# Designing a nanobody against a DUF551 domain

The target is the DUF551 domain-containing protein of Haemophilus parahaemolyticus: MSNWIKCSERLPEVIGEFNMSHSILLYGQEDVFEPFCIFIGYMIEGNRFYSDNGECENITHWQPLPEPPREK

The starting nanobody, numbered sequentially rather than by an antibody scheme: QVQLVESGGGLVQAGGSLRLSCAASGRTIDDFTMGWFRQAPGKEREIVGAIIIPGDITYYADSVRGRVTISRDYAQNTVYLQMNSLKPEDTAVYYCAAAEVVVIGGIRYHSDIEYWGQGTQVTVSS

Predicted complex (target, then binder):
């Protein structure tokens, strides 16, 4: 099982002058009318979460992105 | 390589509106997340908002949320900051900034800001 982090317990680190996290996995809704799902997004200061489709809703958990697969 | 020039600043009465422009040259802004920052006398520089690629997703700081709009004109290579309901607390030098978005291993990374404009003064009188 993945080690999901509750947003209520610990938030992603924001960095740089845009106060933006790196890309991370989010669990929640991209819009209030969408089901809960896993997607890639990021956080900006003020506990505001975004995807490529805009500000997200009800983000409850996050975790770091896995390393991409590698070929030997 | 990218030059950013702000314009449109000036003196405005409280409650008024002002539109700032940030004209870019050297490279197109297509691959950049663009931001507006401000610095009032004696204070640290703070973000006003950003227009984030892909999707031109807008973010606004809480202090200005609901009163400002950031837009981008790709044909003119220009970013705008529309400010409404201006307050004396909005008095500052406003800076345009650009950070290139880089994709590595299929993952999008937002870099640190690489380019800054020289700023334009906005003064809001009571």
């Amino acid at each position: 099982m993945s080690n999901w982090i509750k947003c209520s317990e610990r938030l992603p680190e924001v960095i740089g002058e845009f106060n933006m996290s790196h890309s991370i996995l989010l669990y929640g809704q991209e819009d209030v009318f969408e089901p809960f799902c896993i997607f890639i997004g990021y956080m900006i200061e003020g506990n505001r979460f975004y995807s490529d489709n805009g500000e997200c809703e009800n983000i409850t958990h996050w975790q770091p992105l896995p390393e991409p697969p590698r070929e030997k | 390589q990218v030059q950013l020039v702000e314009s449109g600043g000036g003196l405005v009465q409280a409650g008024g509106s002002l539109r700032l422009s940030c004209a870019a040259s050297g490279r197109t802004i297509d691959d950049f997340t663009m931001g507006w920052f401000r610095q009032a006398p004696g204070k640290e520089r703070e973000i006003v908002g950003a227009i984030i690629i892909p999707g031109d997703i807008t973010y606004y700081a809480d202090s200005v949320r609901g009163r400002v709009t950031i837009s981008r004109d790709y044909a003119q290579n220009t970013v705008y900051l529309q400010m409404n309901s201006l307050k004396p607390e909005d008095t500052a030098v406003y800076y345009c900034a650009a950070a290139e978005v880089v994709v590595i291993g299929g993952i999008r990374y937002h870099s640190d800001i690489e380019y800054w404009g020289q700023g334009t003064q906005v003064t809001v009188s009571s």

Every structure and outcome here is a computed prediction, and none rests on measurement.

## CDR2 and the target's Tyr50 region

Q: What happens with arginine in place of Ile57, in the binder's CDR2?

A: Computed binding goes down against the starting design, our first reference. Isoleucine rests on the target's Tyr50, Asp52, Asn53 and Gly54, whereas the arginine design cannot be placed reliably. Despite the nearby aspartate, a long, charged side chain may fit this surface poorly.

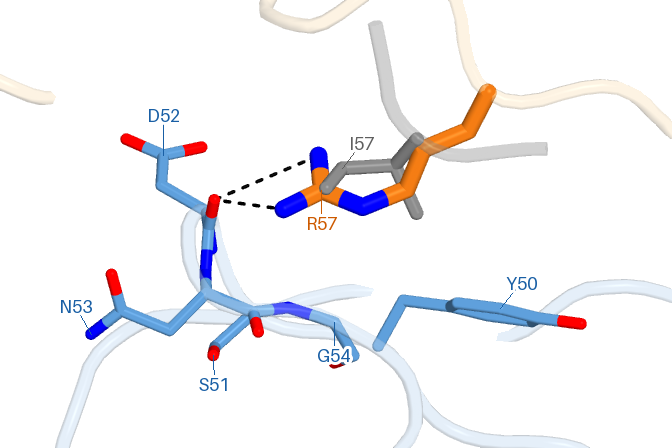
Arginine in place of Ile57 by target Tyr50 and Asp52, with the old side chain gray, the new one orange and target residues blue. In every panel, a dashed line is a polar contact in that particular model; the description keeps to bonds found in a majority of the models.

Q: What about histidine in place of Tyr59, also in CDR2?

A: Computed binding holds about level, so the reference stays. Tyrosine touches the target's Ile44, Arg48 and Tyr50, while the smaller ring keeps only Ile44. Binder Arg65 also loses its salt bridge to target Glu55, and binder Ile113 reaches target Glu17. Why the losses cost so little is unclear.

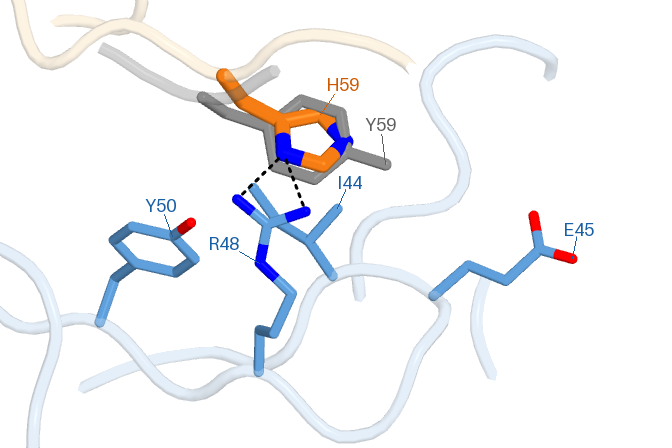
Histidine in place of Tyr59, near target Ile44, Arg48 and Tyr50.

Q: And glutamate in place of Tyr59?

A: Computed binding goes down, and no dependable pose emerges. Glutamate could in principle pair with target Arg48, but it offers no ring to Ile44 and Tyr50 and brings negative charge near the target's Glu45. Alongside the histidine result, this suggests a preference for a ring.

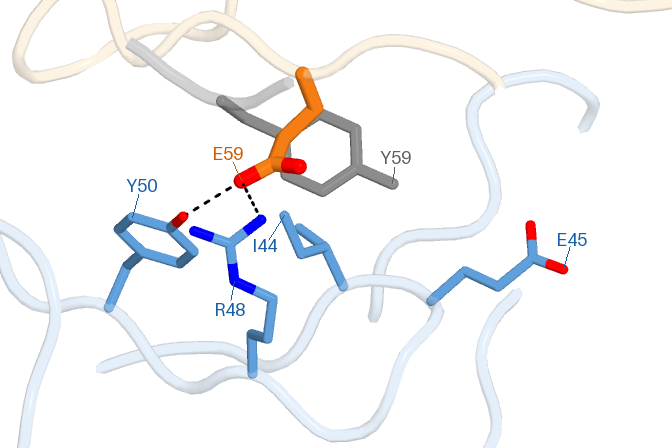
Glutamate in place of Tyr59, near target Ile44, Glu45, Arg48 and Tyr50.

## The loops around target Asp52 and Phe18

Q: What follows from arginine in place of Pro54 in CDR2, with isoleucine in place of Gly105 in CDR3?

A: The pair sends computed binding down. Proline lies against target Asp52 and glycine only grazes target Pro68; the new arrangement is uncertain. Both original residues often shape loops, so either substitution could disturb the fit.

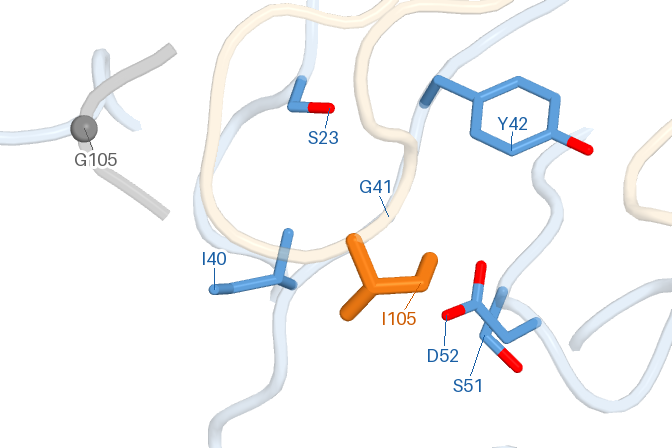
Isoleucine in place of Gly105, laid onto the reference pose near target Ser23, Ile40 and Tyr42.

Q: Suppose CDR1 takes tyrosine in place of Thr33 and arginine in place of Gly35, and CDR3 takes tyrosine in place of Ile107?

A: Computed binding goes down sharply. In the reference, Thr33 meets target Phe18, Gly35 just brushes it, and Ile107 sits on target Leu65. All the replacements are bulkier, so crowding is plausible, but there is no trustworthy pose to show it.

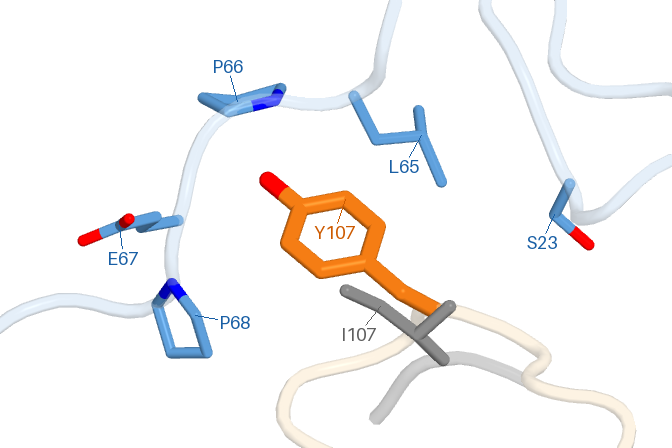
Tyrosine in place of Ile107, near target Leu65 and Pro68.

Q: How does the binder fare with arginine in place of Thr33 and glycine in place of Met34 in CDR1, plus valine in place of Ile113 in CDR3?

A: Computed binding goes down, with the complex left ill-defined. Thr33 and Ile113 both lie against target Phe18, which Met34 scarcely reaches. Methionine here usually points into a nanobody's core, so glycine might loosen the fold, though the three effects cannot be separated.

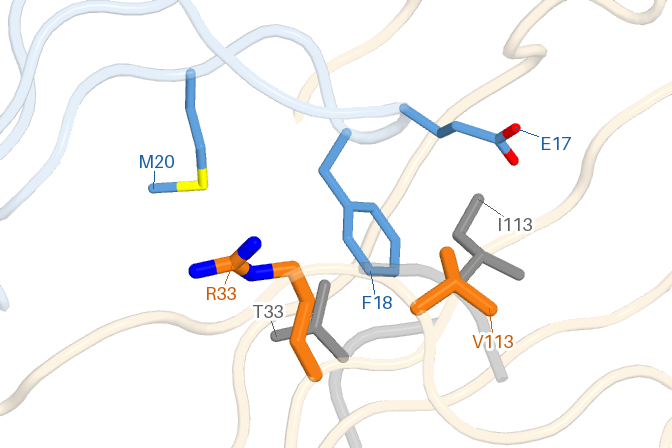
Arginine in place of Thr33 and valine in place of Ile113, near target Glu17, Phe18 and Met20.

Q: What if arginine in place of Ile57 comes with glycine in place of Thr58 in CDR2?

A: Down goes computed binding. Ile57 covers target Tyr50 and the turn after it, while Thr58 only skims Tyr50. As with arginine alone, the pose is unreliable, so any flexibility from glycine seems not to compensate. The starting design remains the reference.

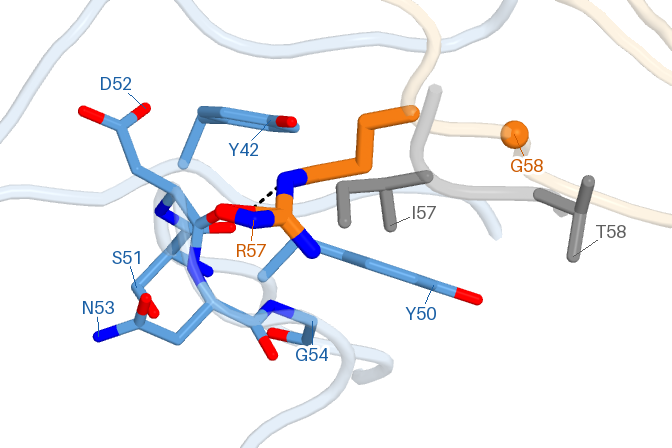
Arginine in place of Ile57 and glycine in place of Thr58, near target Tyr50 through Gly54.

## CDR3 and the target's Ser23 and Glu17

Q: What does valine in place of Arg108 do in CDR3?

A: Computed binding goes up, making this design the reference. Arginine has a salt bridge to target Asp52 and a backbone hydrogen bond to target Ser23. Valine gives up the bridge, keeps the bond and adds backbone-to-backbone pairing with Ser23, which may matter more than the charge. Elsewhere, binder Ala97 replaces Ile47 and Ile113 against target Phe18, and binder Glu114 reaches target Gly16.

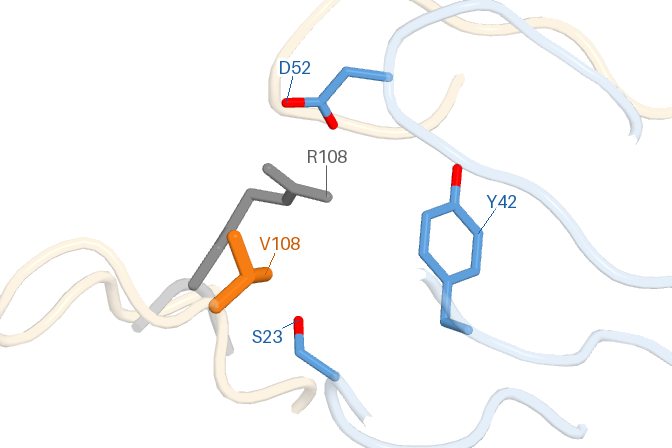
Valine in place of Arg108, near target Ser23, Tyr42 and Asp52.

Q: What comes of asparagine in place of Ala99 with arginine in place of Val108, both in CDR3?

A: Computed binding goes up, and both substitutions enter the reference. Asparagine touches target Phe18, as alanine does. The restored arginine retains the backbone pairing with target Ser23 and also leans on target Tyr42. That pairing evidently does not require valine. Only Asn99 now differs from the start, so it appears helpful in this setting.

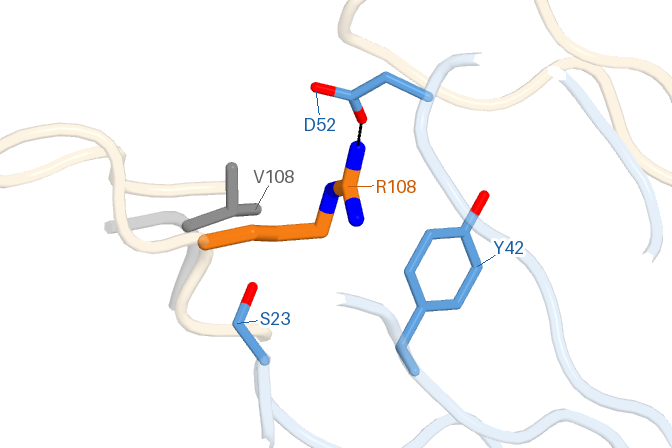
Arginine in place of Val108, near target Ser23, Tyr42 and Asp52.

Q: How about tyrosine in place of Glu114, late in CDR3?

A: This takes computed binding down. Both residues lie along target Gly16, Glu17 and Phe18 and hydrogen-bond to the backbone of Glu17. The losses are elsewhere: binder Tyr59 leaves target Glu45, and binder His110 loses a backbone hydrogen bond to target His22. The ring may shift the loop.

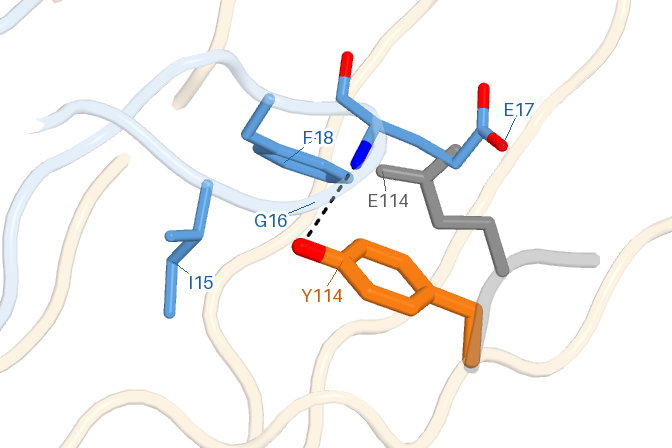
Tyrosine in place of Glu114, beside target Gly16, Glu17 and Phe18.

Q: What results from valine in place of Ile57 in CDR2, with alanine in place of Asn99 and alanine in place of Asp112 in CDR3?

A: Computed binding goes up, and the reference takes all three. Valine covers the same target residues as isoleucine, and Ala99 still meets target Phe18. Asp112 barely reaches target Ile15, and its replacement has no lasting contact. Binder Arg65 regains its salt bridge to target Glu55, Ile107 reaches target His22, and His110 trades its bond to His22 for one to target Ser23. Shedding negative charge may suit this acidic target, but no substitution is isolated.

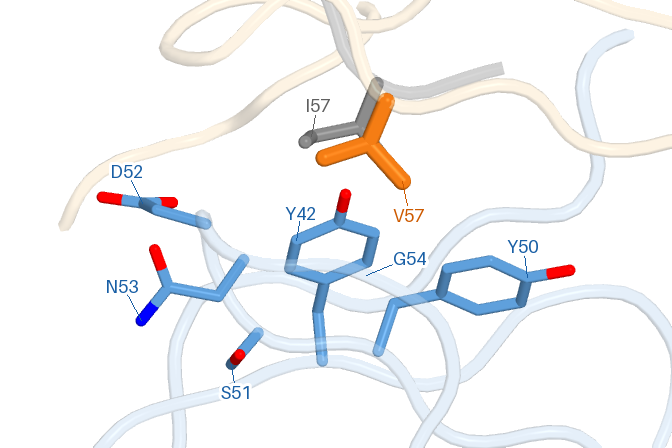
Valine in place of Ile57, against target Tyr50, Asp52, Asn53 and Gly54.

## The surfaces facing target Phe18 and Tyr50

Q: What happens when CDR3 has threonine in place of Ile113 and tyrosine in place of Glu114?

A: Computed binding goes down. Neither residue at 113 touches the target steadily, and tyrosine repeats glutamate's contacts. Binder Tyr59 gains a hydrogen bond to target Glu45, but His110 loses its bond to target Ser23 and Ser111 leaves target Phe18, suggesting a displaced CDR3.

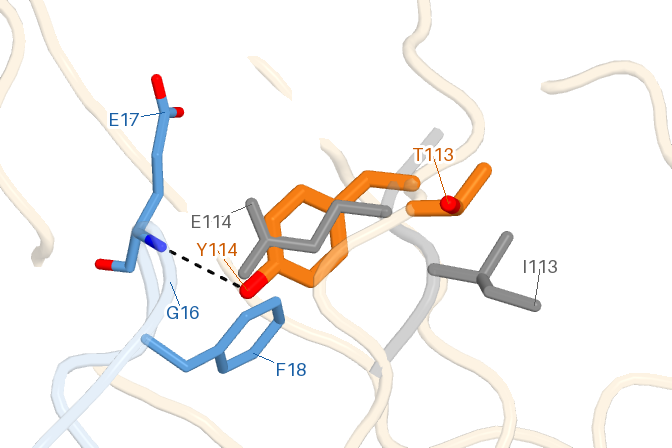
Threonine in place of Ile113 and tyrosine in place of Glu114, near target Gly16 through Phe18.

Q: And asparagine in place of Ala99, together with threonine in place of Ile113 and tyrosine in place of Glu114?

A: For this trio, computed binding goes down too. The substituted positions keep their contacts, with 113 still off the target. However, binder Ile47, Ala97 and Ile107 part from target Glu45, Phe18 and His22 respectively, so the cost may be indirect.

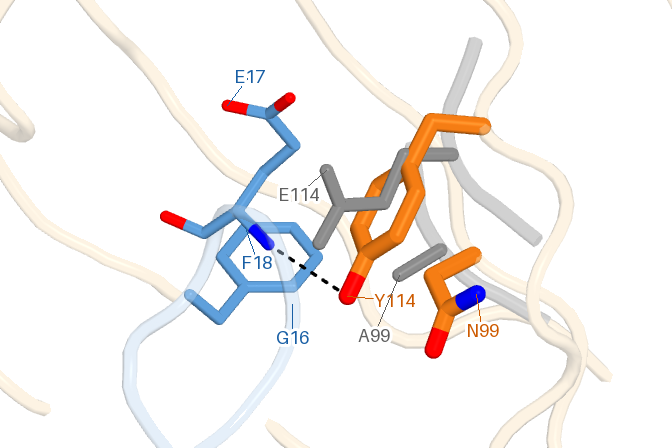
Asparagine in place of Ala99 and tyrosine in place of Glu114, near target Gly16 through Phe18.

Q: What about phenylalanine in place of Tyr59 in CDR2, with isoleucine in place of Ala97 and tryptophan in place of Glu114 in CDR3?

A: Computed binding goes down steeply. Phenylalanine keeps tyrosine's neighbours and isoleucine still touches target Phe18, but tryptophan lacks the hydrogen bond to the backbone of target Glu17. Binder Arg45 loses its salt bridge to Glu17, and His110 leaves target Ser23 and Tyr42. Added bulk near Phe18 may pry these contacts apart.

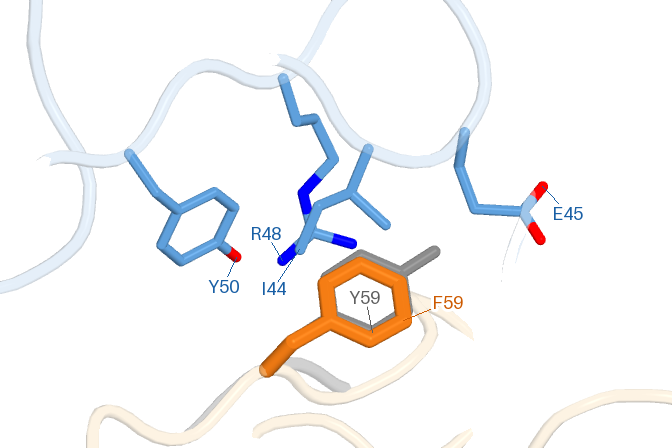
Phenylalanine in place of Tyr59, near target Ile44, Glu45, Arg48 and Tyr50.

Q: What does asparagine in place of Ala99 do alone?

A: On this reference, computed binding goes down. The contact with target Phe18 persists, but binder Arg108 loses its backbone pairing with target Ser23, His110 loses its bond there, and Ile107 leaves target His22. Binder Glu114 also nears the like-charged target Glu17. Asparagine's effect seems to depend on the surrounding sequence.

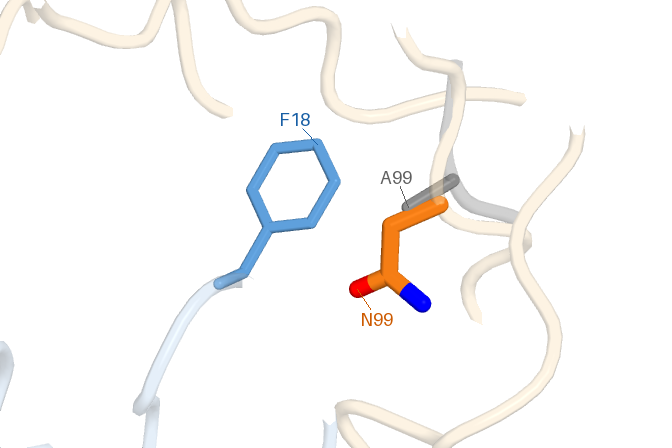
Asparagine in place of Ala99, beside target Phe18.

Q: What if asparagine in place of Ala99 is paired with tyrosine in place of Glu114?

A: Again computed binding goes down. Tyrosine cannot repel target Glu17, both positions keep their contacts, and binder Arg108 gains target Tyr42. Yet binder Ile47, Ala97 and Ile107 lose the same partners as when Thr113 is included, so threonine is not needed for those losses.

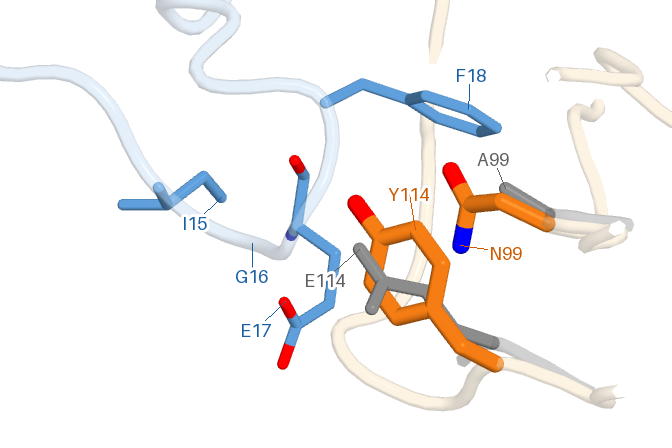
Asparagine in place of Ala99 and tyrosine in place of Glu114, near target Ile15 through Phe18.

Q: What follows from phenylalanine in place of Val57 in CDR2 and threonine in place of Arg108 in CDR3?

A: Computed binding goes down by a wide margin. Phenylalanine loses target Asn53. Threonine has a backbone hydrogen bond to target Ser23, but neither arginine's backbone-to-backbone pairing nor its bridge to target Asp52. Binder Arg45 and Arg65 lose their salt bridges too, although Ile113 returns to target Glu17 and Phe18. Either substitution could be tilting the binder.

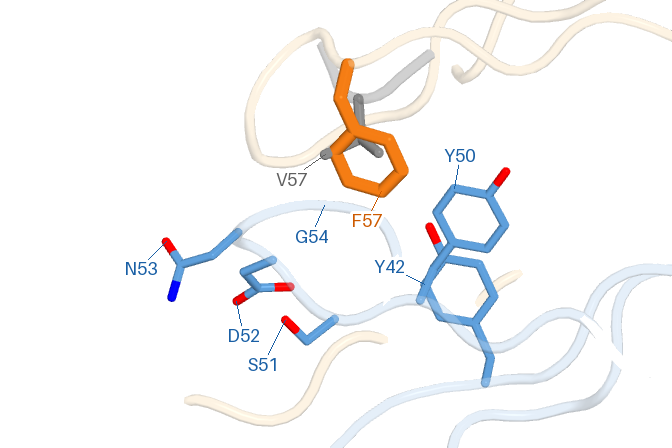
Phenylalanine in place of Val57, near target Tyr50 through Gly54.

Q: How does CDR3 fare with asparagine in place of Ala99, proline in place of His110 and tyrosine in place of Glu114?

A: Computed binding goes up, and this becomes the reference. Asn99 and Tyr114 keep the contacts of the residues they replace, and binder Arg108 gains target Tyr42. Histidine touches target Met20 and Tyr42 and bonds to Ser23, whereas proline makes no steady contact. Since the same design without proline does worse, proline makes the difference here. The contacts do not explain why; it may stiffen the loop in a favorable shape.

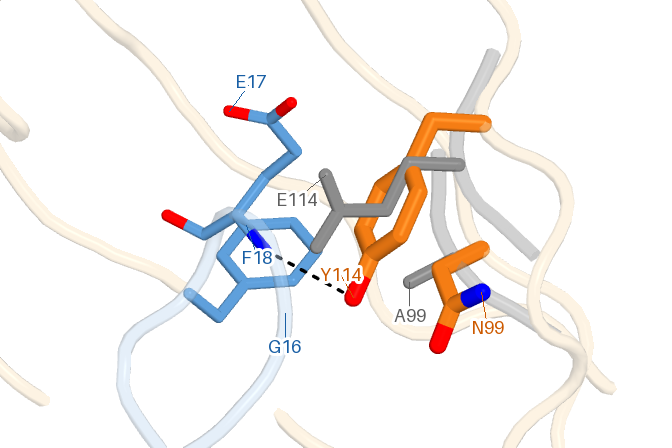
Asparagine in place of Ala99 and tyrosine in place of Glu114, beside target Gly16, Glu17 and Phe18.

## The whole interface

This last design is the best overall, with a confidently modelled interface and computed binding far above the start. It carries Val57, Asn99, Pro110, Ala112 and Tyr114.

Its sequence: QVQLVESGGGLVQAGGSLRLSCAASGRTIDDFTMGWFRQAPGKEREIVGAIIIPGDVTYYADSVRGRVTISRDYAQNTVYLQMNSLKPEDTAVYYCAANEVVVIGGIRYPSAIYYWGQGTQVTVSS

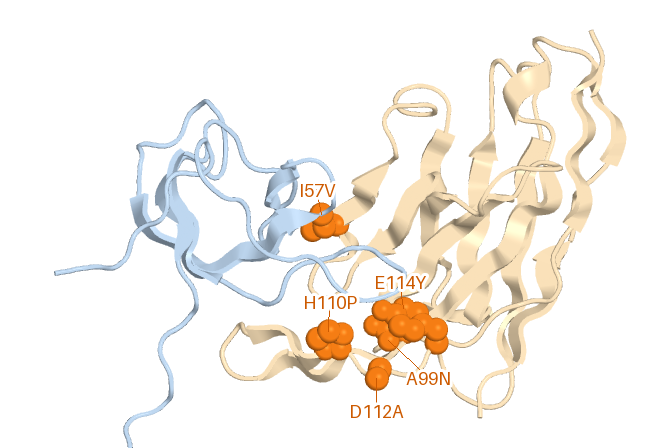
The final complex, with the target pale blue, the binder pale orange and side chains that differ from the start as orange spheres.

The predictions favor enclosing target Phe18 with binder Thr33, Phe37, Ile47, Ala50, Asn99 and Tyr114, while binder Arg45 pairs with target Glu17 and the side chain at 114 bonds to its backbone. In CDR2, they favor a compact branched residue at 57 against target Tyr50 and its turn, and a ring at 59 beside target Ile44. Binder Asp62 and Arg65 complement target Arg48 and Glu55. In CDR3, Ile107 covers target Leu65, and position 108, as arginine or valine, holds target Ser23 through its backbone. Asn99 and Tyr114 together are favored only alongside Pro110.

The predictions argue against arginine at 57 and glutamate at 59. Less certainly, since those substitutions come in groups, they also discourage an aromatic ring at 57 and extra bulk at 33, 35 or 97 around target Phe18.